Interviewer: The target is a phosphotyrosine protein phosphatase from Gammaproteobacteria, possibly just one domain of it, and the design is a 93-residue minibinder.

Target sequence: MPAAANTSVMPFFAGINEEDESIFEGIEVEVLDASPPQIRLLRSPMFAKEFACGDTLTVIDEKTAQYELTRRSGNLSLRIFRQNGLEFLERFLTPALEKLDGNLDLKTQNGLVYTIHFSIGFQTIEEILSQAVNDYPDTTWYYGNVYDPADGSTPLNWWQDL

Starting design: QLRVHIAQVDPVNGILLKVYRDDPDSPLEDAEILMLTPEQLERLVEHPEEFIEERAGDDPEVREALRILLAAVRRGDNSVGREAQRFLARWRR

The predicted pose of the binder on its target:
């Protein structure tokens, strides 16, 4: 209940559309009483990249949605999409990931976003996702904050410094 | 007015197309996702009317979204069209 008074929805860059207009995802944040202003993500984004639930950012320019990472939470963001039958996938993934202290941050018509700490291990996480893909074909998943957004394949390796 | 954005490209499963309304009352996380395999994207480009009719059926939003994507690919002067063209070029070899 006290968190509601210090919460807001702030824009995060989420891509460029077919008219070359920037689009933004509204992400729930906790506003920290700091100078300069700081925010903490309350959920992992579905589309915006680089950040996950619990990360702390300094607000550089709210008007242009410019933030600077202050502290990583250690959380990984998992995004999973399926055109049809997402509920079957969620029924498998949510219990499996919750056993590892993961959380379902967001569920939409076609997508699931989970947050799970890097200390669980990439191999363990990827084995669960691999089984999900085997059992429920036509599933696409990827990390939101593990690879460099510019190329999608170079690891950021921030977990090695934690 | 519907807009499209390629949220992700996967070499095997193709593109994840985000379809949303340019409307402040429509949050982005409520957007529809259309998943198109490389073969489906090629069919859209090569045989658009047949593919759109088959894929959209009675859904006017899917129909409009696919026409927007097709137009973006044909223009090629925008981020969505360029990304789709690069993906197709890699897939075709």
């Amino acid at each position: 209940m006290p968190a509601a008074a210090n919460t807001s929805v702030m824009p995060f860059f989420a891509g460029i559309n077919e008219e070359d207009e920037s689009i933004f995802e509204g992400i729930e944040v906790e506003v920290l009483d700091a100078s300069p202003p700081q925010i903490r993500l309350l959920r992992s984004p579905m589309f915006a990249k680089e950040f996950a639930c619990g990360d702390t950012l300094t607000v550089i320019d709210e008007k242009t949605a410019q933030y600077e990472l202050t502290r990583r939470s250690g959380n990984l963001s998992l995004r999973i999409f399926r055109q049809n039958g997402l509920e079957f996938l969620e029924r498998f993934l949510t219990p499996a990931l919750e056993k590892l202290d993961g959380n379902l941050d967001l569920k939409t018509q076609n997508g699931l976003v989970y947050t799970i700490h890097f200390s669980i291990g990439f191999q363990t996480i990827e084995e669960i996702l691999s089984q999900a893909v085997n059992d429920y074909p036509d599933t696409t998943w990827y990390y939101g904050n593990v690879y460099d957004p510019a190329d999608g394949s170079t690891p950021l390796n921030w977990w090695q410094d934690l | 007015q519907l807009r499209v954005h390629i949220a992700q490209v996967d070499p095997v499963n193709g593109i994840l197309l985000k379809v949303y309304r340019d409307d402040p009352d429509s949050p982005l996380e409520d957007a529809e996702i259309l998943m198109l395999t490389p073969e489906q994207l090629e069919r859209l480009v090569e045989h658009p009317e047949e593919f759109i009719e088959e894929r959209a059926g009675d859904d006017p939003e899917v129909r409009e979204a696919l026409r927007i994507l097709l137009a973006a690919v044909r223009r090629g002067d925008n981020s969505v069209g360029r990304e789709a063209q690069r993906f197709l070029a890699r897939w075709r070899r």

How does the binder sit?

Designer: The structures and binding outcomes are all computed, and only experiments could confirm them. On the binder's first strand, V4 makes backbone hydrogen bonds with target E18, while R3 forms salt bridges with target E18 and E21. Binder A7, L16, L28, I33 and M35 cover a hydrophobic surface around target I23, F47 and F81. The third strand hydrogen-bonds to target Q83, and the fourth helix to target D20.

Interviewer: What happens with R3K + Y20K + E32V?

Designer: This variant is predicted to bind much worse. K3 bridges to target E19 and E21 but no longer E18. K20 gives up tyrosine's hydrogen bond to target N17 and its contact with I23, and V32 cannot hydrogen-bond to target Q109. The binder shifts, with no single replacement clearly responsible.

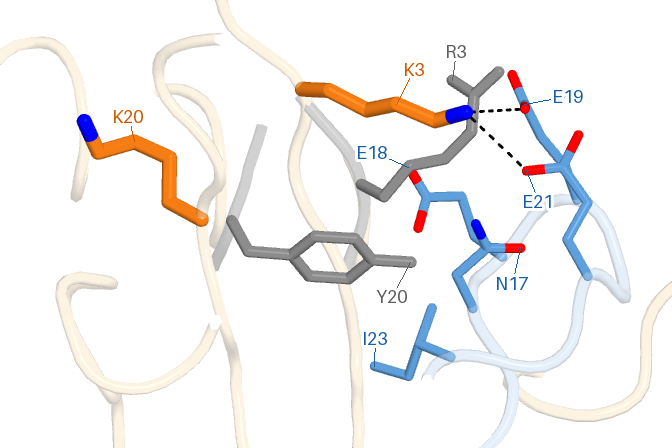
R3K and Y20K are shown near target N17, E18, E19, E21 and I23, with old side chains gray, new ones orange and target residues blue. Throughout, dashed lines are the polar contacts of just the one model drawn; some don't hold up in repeat predictions, and the text doesn't count them.

Interviewer: And L16M + K18E + Y20D + L28V?

Designer: That is a large predicted loss. M16 trades target T140 for F47 and Y142, and V28 keeps leucine's partners. Binder E18 leaves target F47, and D20 loses tyrosine's contacts. The pose moves and R3 loses both salt bridges. Adding two acids against an acidic target may contribute.

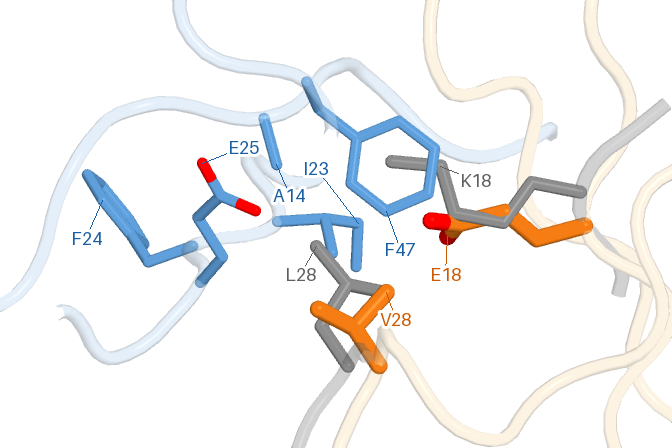
L28V and K18E are shown with target I23, E25 and F47.

Interviewer: How does R3E + L16M + L28I fare?

Designer: It comes out behind in the prediction. I28 touches the same target residues as leucine, and M16 again reaches target F47 and Y142. The likeliest cost is at position 3, where two salt bridges give way to a negative charge beside target E19.

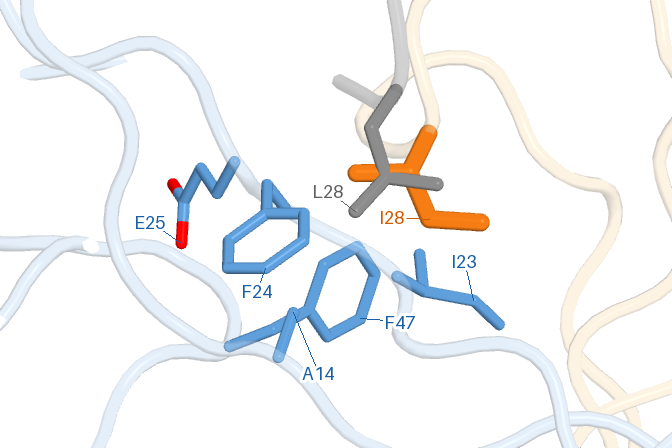
L28I is shown beside target I23, E25 and F47.

Interviewer: What about V4I + L28F + E32L?

Designer: Predicted binding is about the same. I4 retains the hydrogen bonds to target E18, which depend on the backbone. F28 adds contact with target A14, while L32 drops the bond to target Q109, and binder H5 loses its bond to A14. The starting design remains the parent sequence.

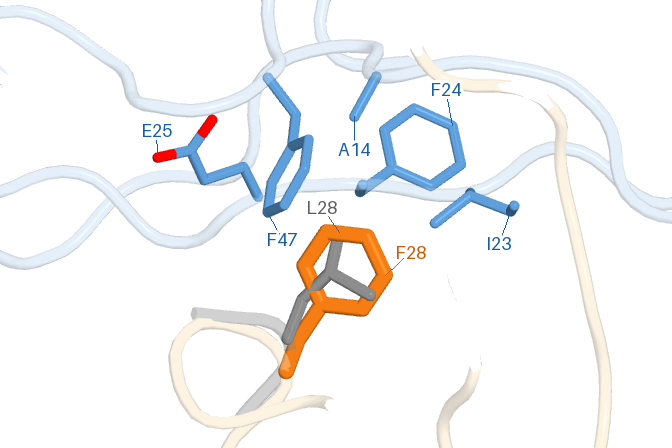
L28F is shown among target A14, I23, E25 and F47.

Interviewer: What does Q8H + K18Q + N78S do?

Designer: It is predicted to improve binding, and becomes the parent sequence. H8 still lies against target Y142 but lacks glutamine's hydrogen bond to K49. Q18 stays on target F47, now without a charge beside that ring, and S78 only grazes target E18. No new contact explains the gain.

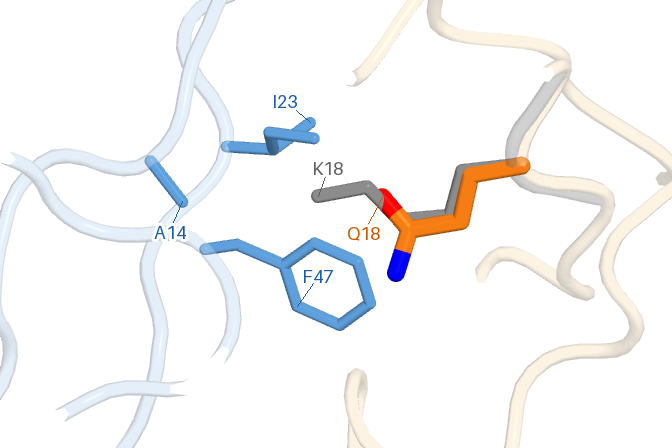
K18Q is shown near target A14, I23 and F47.

Interviewer: How about L2E + L16E + L28F?

Designer: These are expected to reduce affinity sharply. Position 2 hardly meets the target either way, and F28 exchanges target I23 for F24. Binder E16 hydrogen-bonds to target Y142 but abandons F81, while binder N13 loses its bonds to target T139 and T140. A carboxylate probably suits this hydrophobic surface less than leucine does.

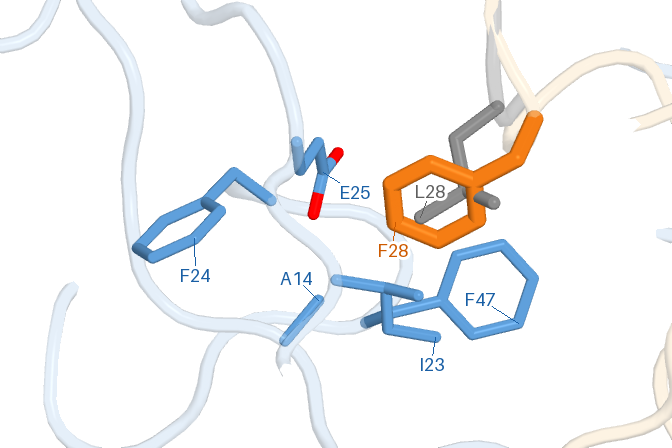
L28F is shown with target I23, F24, E25 and F47.

Interviewer: And R3H + H8I + S79N?

Designer: The variant is predicted to bind worse. I8 stays against target Y142, and N79 keeps the backbone bond to target D20 but not serine's side-chain bond. H3 offers a hydrogen bond to target E18 in place of two salt bridges. Shorter and mostly uncharged, histidine is probably a poor substitute for arginine here.

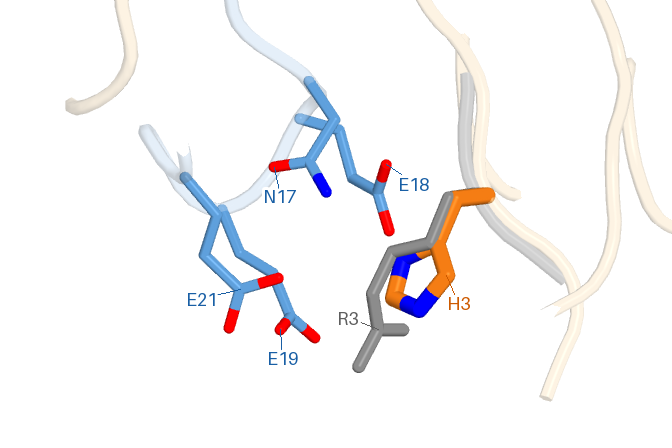
R3H is shown beside target E18, E19 and E21.

Interviewer: What comes of H5M + Q18E + Y20L?

Designer: The prediction hardly moves, so the parent sequence stays. M5 loses the hydrogen bond to target A14's backbone but adds contact with I16. Binder E18 still rests on target F47. L20 keeps target I23 without bonding to N17, suggesting that hydrophobic contact matters more there than tyrosine's hydroxyl.

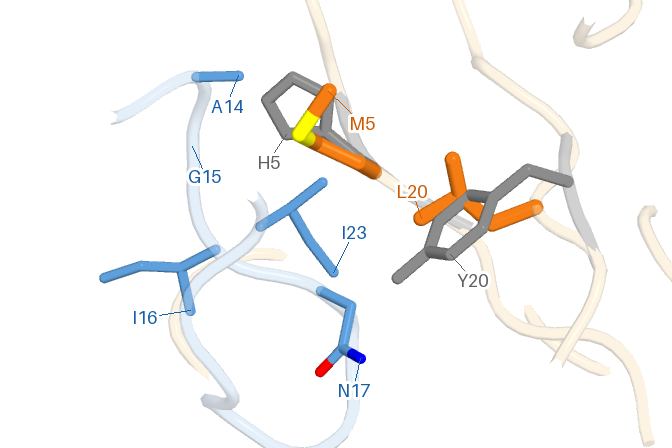
H5M and Y20L are shown near target A14, I16, N17 and I23.

Interviewer: What about E29A + E32D + L34I + A72S?

Designer: Expected affinity is essentially unchanged. A29 gives up a salt bridge with target R43 and contact with L106, but also escapes the like charge of target E25, so the effects may cancel. The other three positions only brush the target, before and after.

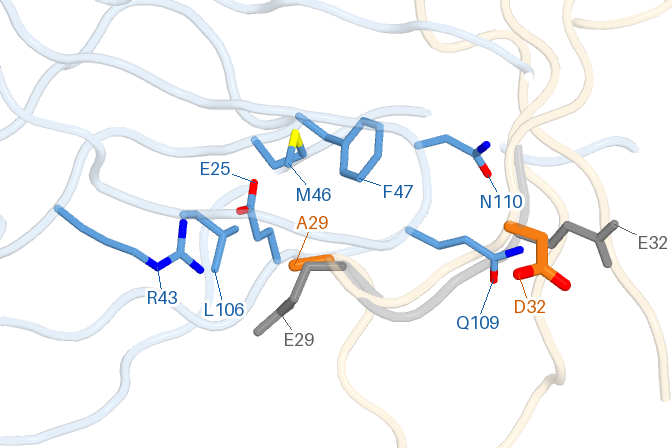
E29A and E32D are shown with target E25, R43, L106, Q109 and N110.

Interviewer: How does H5A + A7I + Q18V + S79E do?

Designer: It comes out ahead in the prediction and is the new parent sequence. I7 reaches both target F47 and F81, where alanine met only F47. A5 touches target N17 instead of A14, G15 and I23. V18 has no stable contact, and E79 keeps only the backbone bond to target D20. Better filling against the two aromatic rings is a plausible cause, though I7 is never tested alone.

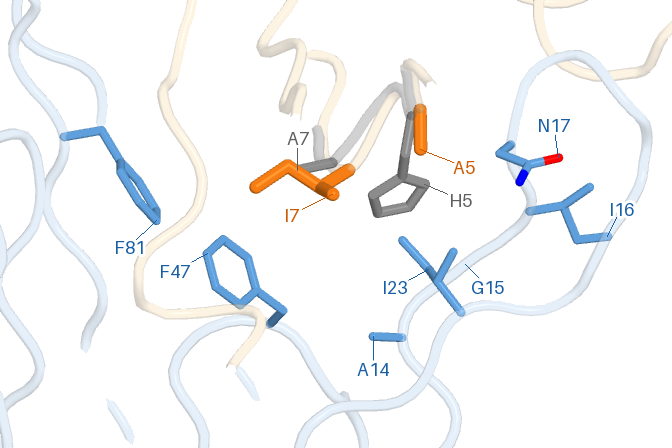
H5A and A7I are shown with target A14, N17, I23, F47 and F81.

Interviewer: And A5S + I6R + I15L + L28V?

Designer: Together they are predicted to impair binding. S5 gains a hydrogen bond to target I16's backbone, but R6 puts a positive charge near target K49. L15 loses a faint contact with target T139 and T140, and the smaller V28 no longer reaches target I23. Repulsion and thinner packing could both contribute.

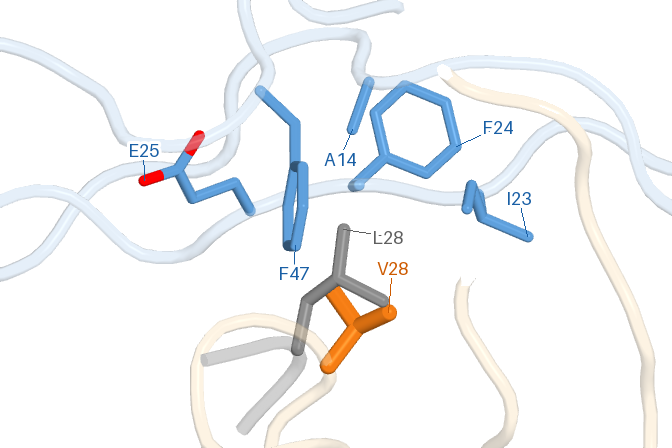
L28V is shown near target I23, E25 and F47.

Interviewer: What does V18Q + E32L + R86A change?

Designer: Predicted binding stays level. Q18 regains contact with target F47, position 32 still skims target Q109 and N110, and position 86 has no lasting contact in either form. With glutamine back at 18 and no evident cost, V18 seems unlikely to explain the earlier predicted gain.

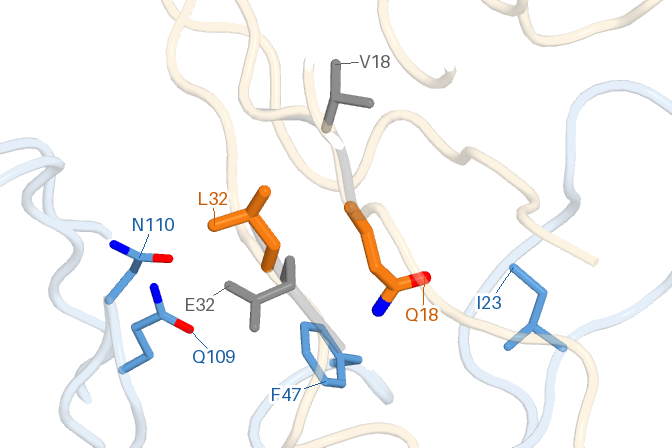
V18Q and E32L are shown with target F47, Q109 and N110.

Interviewer: How about R75G + D77G + S78N?

Designer: There is no clear predicted gain or loss. Position 75 stays clear of the target, position 77 just grazes target D20, and N78 restores contact with target E18. These side chains appear to contribute little.

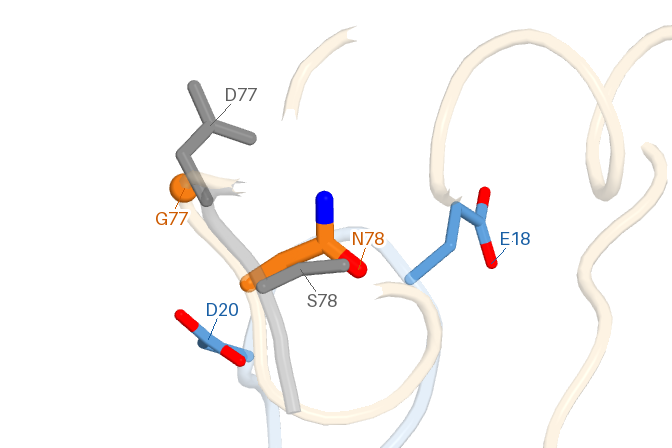
S78N and D77G are shown beside target E18 and D20.

Interviewer: What happens with R3M + L17N + L34P + A72E?

Designer: The variant falls far behind in the prediction, and no reliable binding arrangement emerges, so any explanation is tentative. M3 cannot form arginine's salt bridges, and N17 makes a binder residue that lay against target F81 polar. Proline at 34 may distort the third strand, while E72 could bring an acid near target E18.

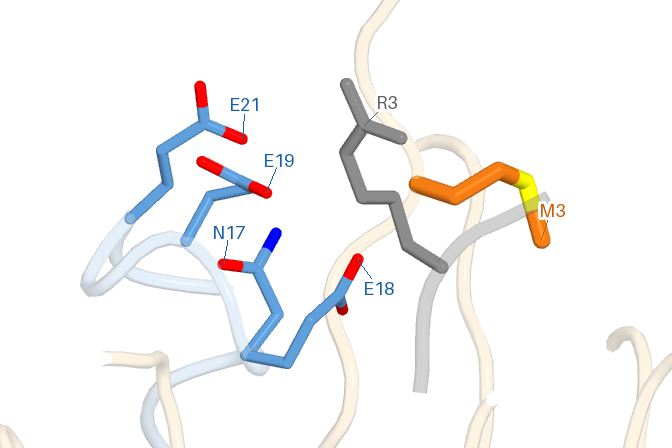
R3M, with the variant laid onto the parent sequence's pose, is shown near target N17, E18, E19 and E21.

Interviewer: And R3N + I15H + L17F + V19L?

Designer: This is expected to reduce affinity. F17 and L19 preserve contact with target F81 and F47 respectively, and H15 remains marginal near target T140. N3 scarcely reaches target N17 and E18, so the missing salt bridges are again the likeliest cause.

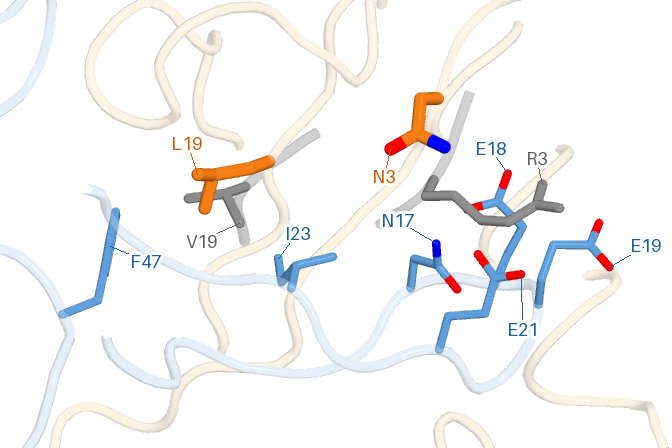
R3N and V19L are shown with target E18, E21 and F47.

Interviewer: What about L2M + D10G + L28F + L34I?

Designer: The predicted loss is large. Positions 2 and 34 remain peripheral. G10 loses the hydrogen bond to target T140 and may loosen the strand. F28 keeps target I23 and F47 but not E25, and binder M35 comes away from target F81 and R82. Since F28 was tolerated in an earlier combination, it cannot simply take the blame.

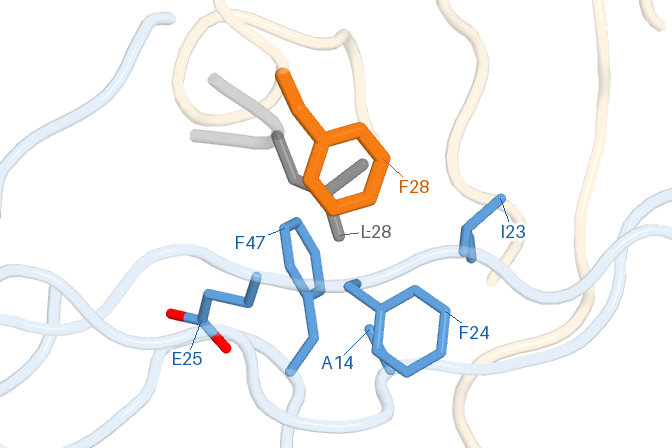
L28F is shown against target I23, E25 and F47.

Interviewer: How does E29D + I68V + D77Y + E79L fare?

Designer: It is predicted to bind worse. D29 loses target R43 and L106, although alanine did so without evident cost. V68 still touches target E18. Y77 hydrogen-bonds to target I16's backbone and lies against N17 and E18, while L79 loses the bond to target D20. The binder shifts and its V80 leaves the target, so the bulky tyrosine may be displacing the fourth helix.

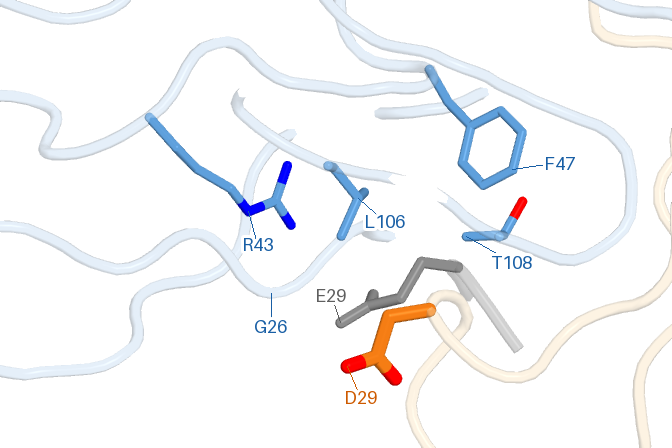
E29D is shown near target R43, L106 and T108.

Interviewer: Which design is best overall?

Designer: The parent sequence carrying H5A + A7I + Q8H + K18V + N78S + S79E. It is predicted to bind better than the starting design, with a confidently modelled interface.

Final design: QLRVAIIHVDPVNGILLVVYRDDPDSPLEDAEILMLTPEQLERLVEHPEEFIEERAGDDPEVREALRILLAAVRRGDSEVGREAQRFLARWRR

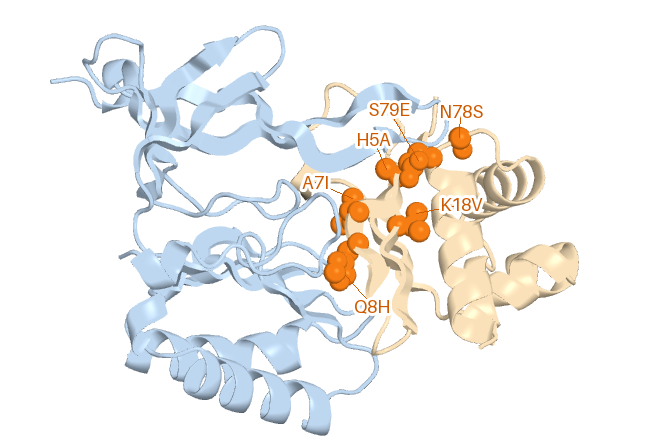
The whole final complex is shown with the target pale blue, the binder pale orange and side chains that differ from the start as orange spheres.

Interviewer: What does this target want from a binder?

Designer: The predictions favor arginine at binder position 3, facing target E18 and E21. Every variant replacing it falls behind, even with lysine, although each carries other replacements too. Beside it, position 4 supplies backbone bonds to target E18 and accepts valine or isoleucine.

They also favor hydrophobic side chains over target I23, F47 and F81, supplied by binder I7, L17, V19, L28, I33 and M35. Leucine is the safest choice at 16 and 28, and tyrosine or leucine suits 20. Around that core, the best design has hydrogen bonds from binder D10 to target T140, from the backbone of 33 and 35 to target Q83, and from the backbone of 79 to target D20. Positions 5, 18 and 32 look more permissive.

The predictions argue against charged residues at 16 or 20, a positive charge near target K49, and glycine or proline in the contacting strands. Extra contacts are not enough on their own, since several variants gain a hydrogen bond and are still predicted to bind worse.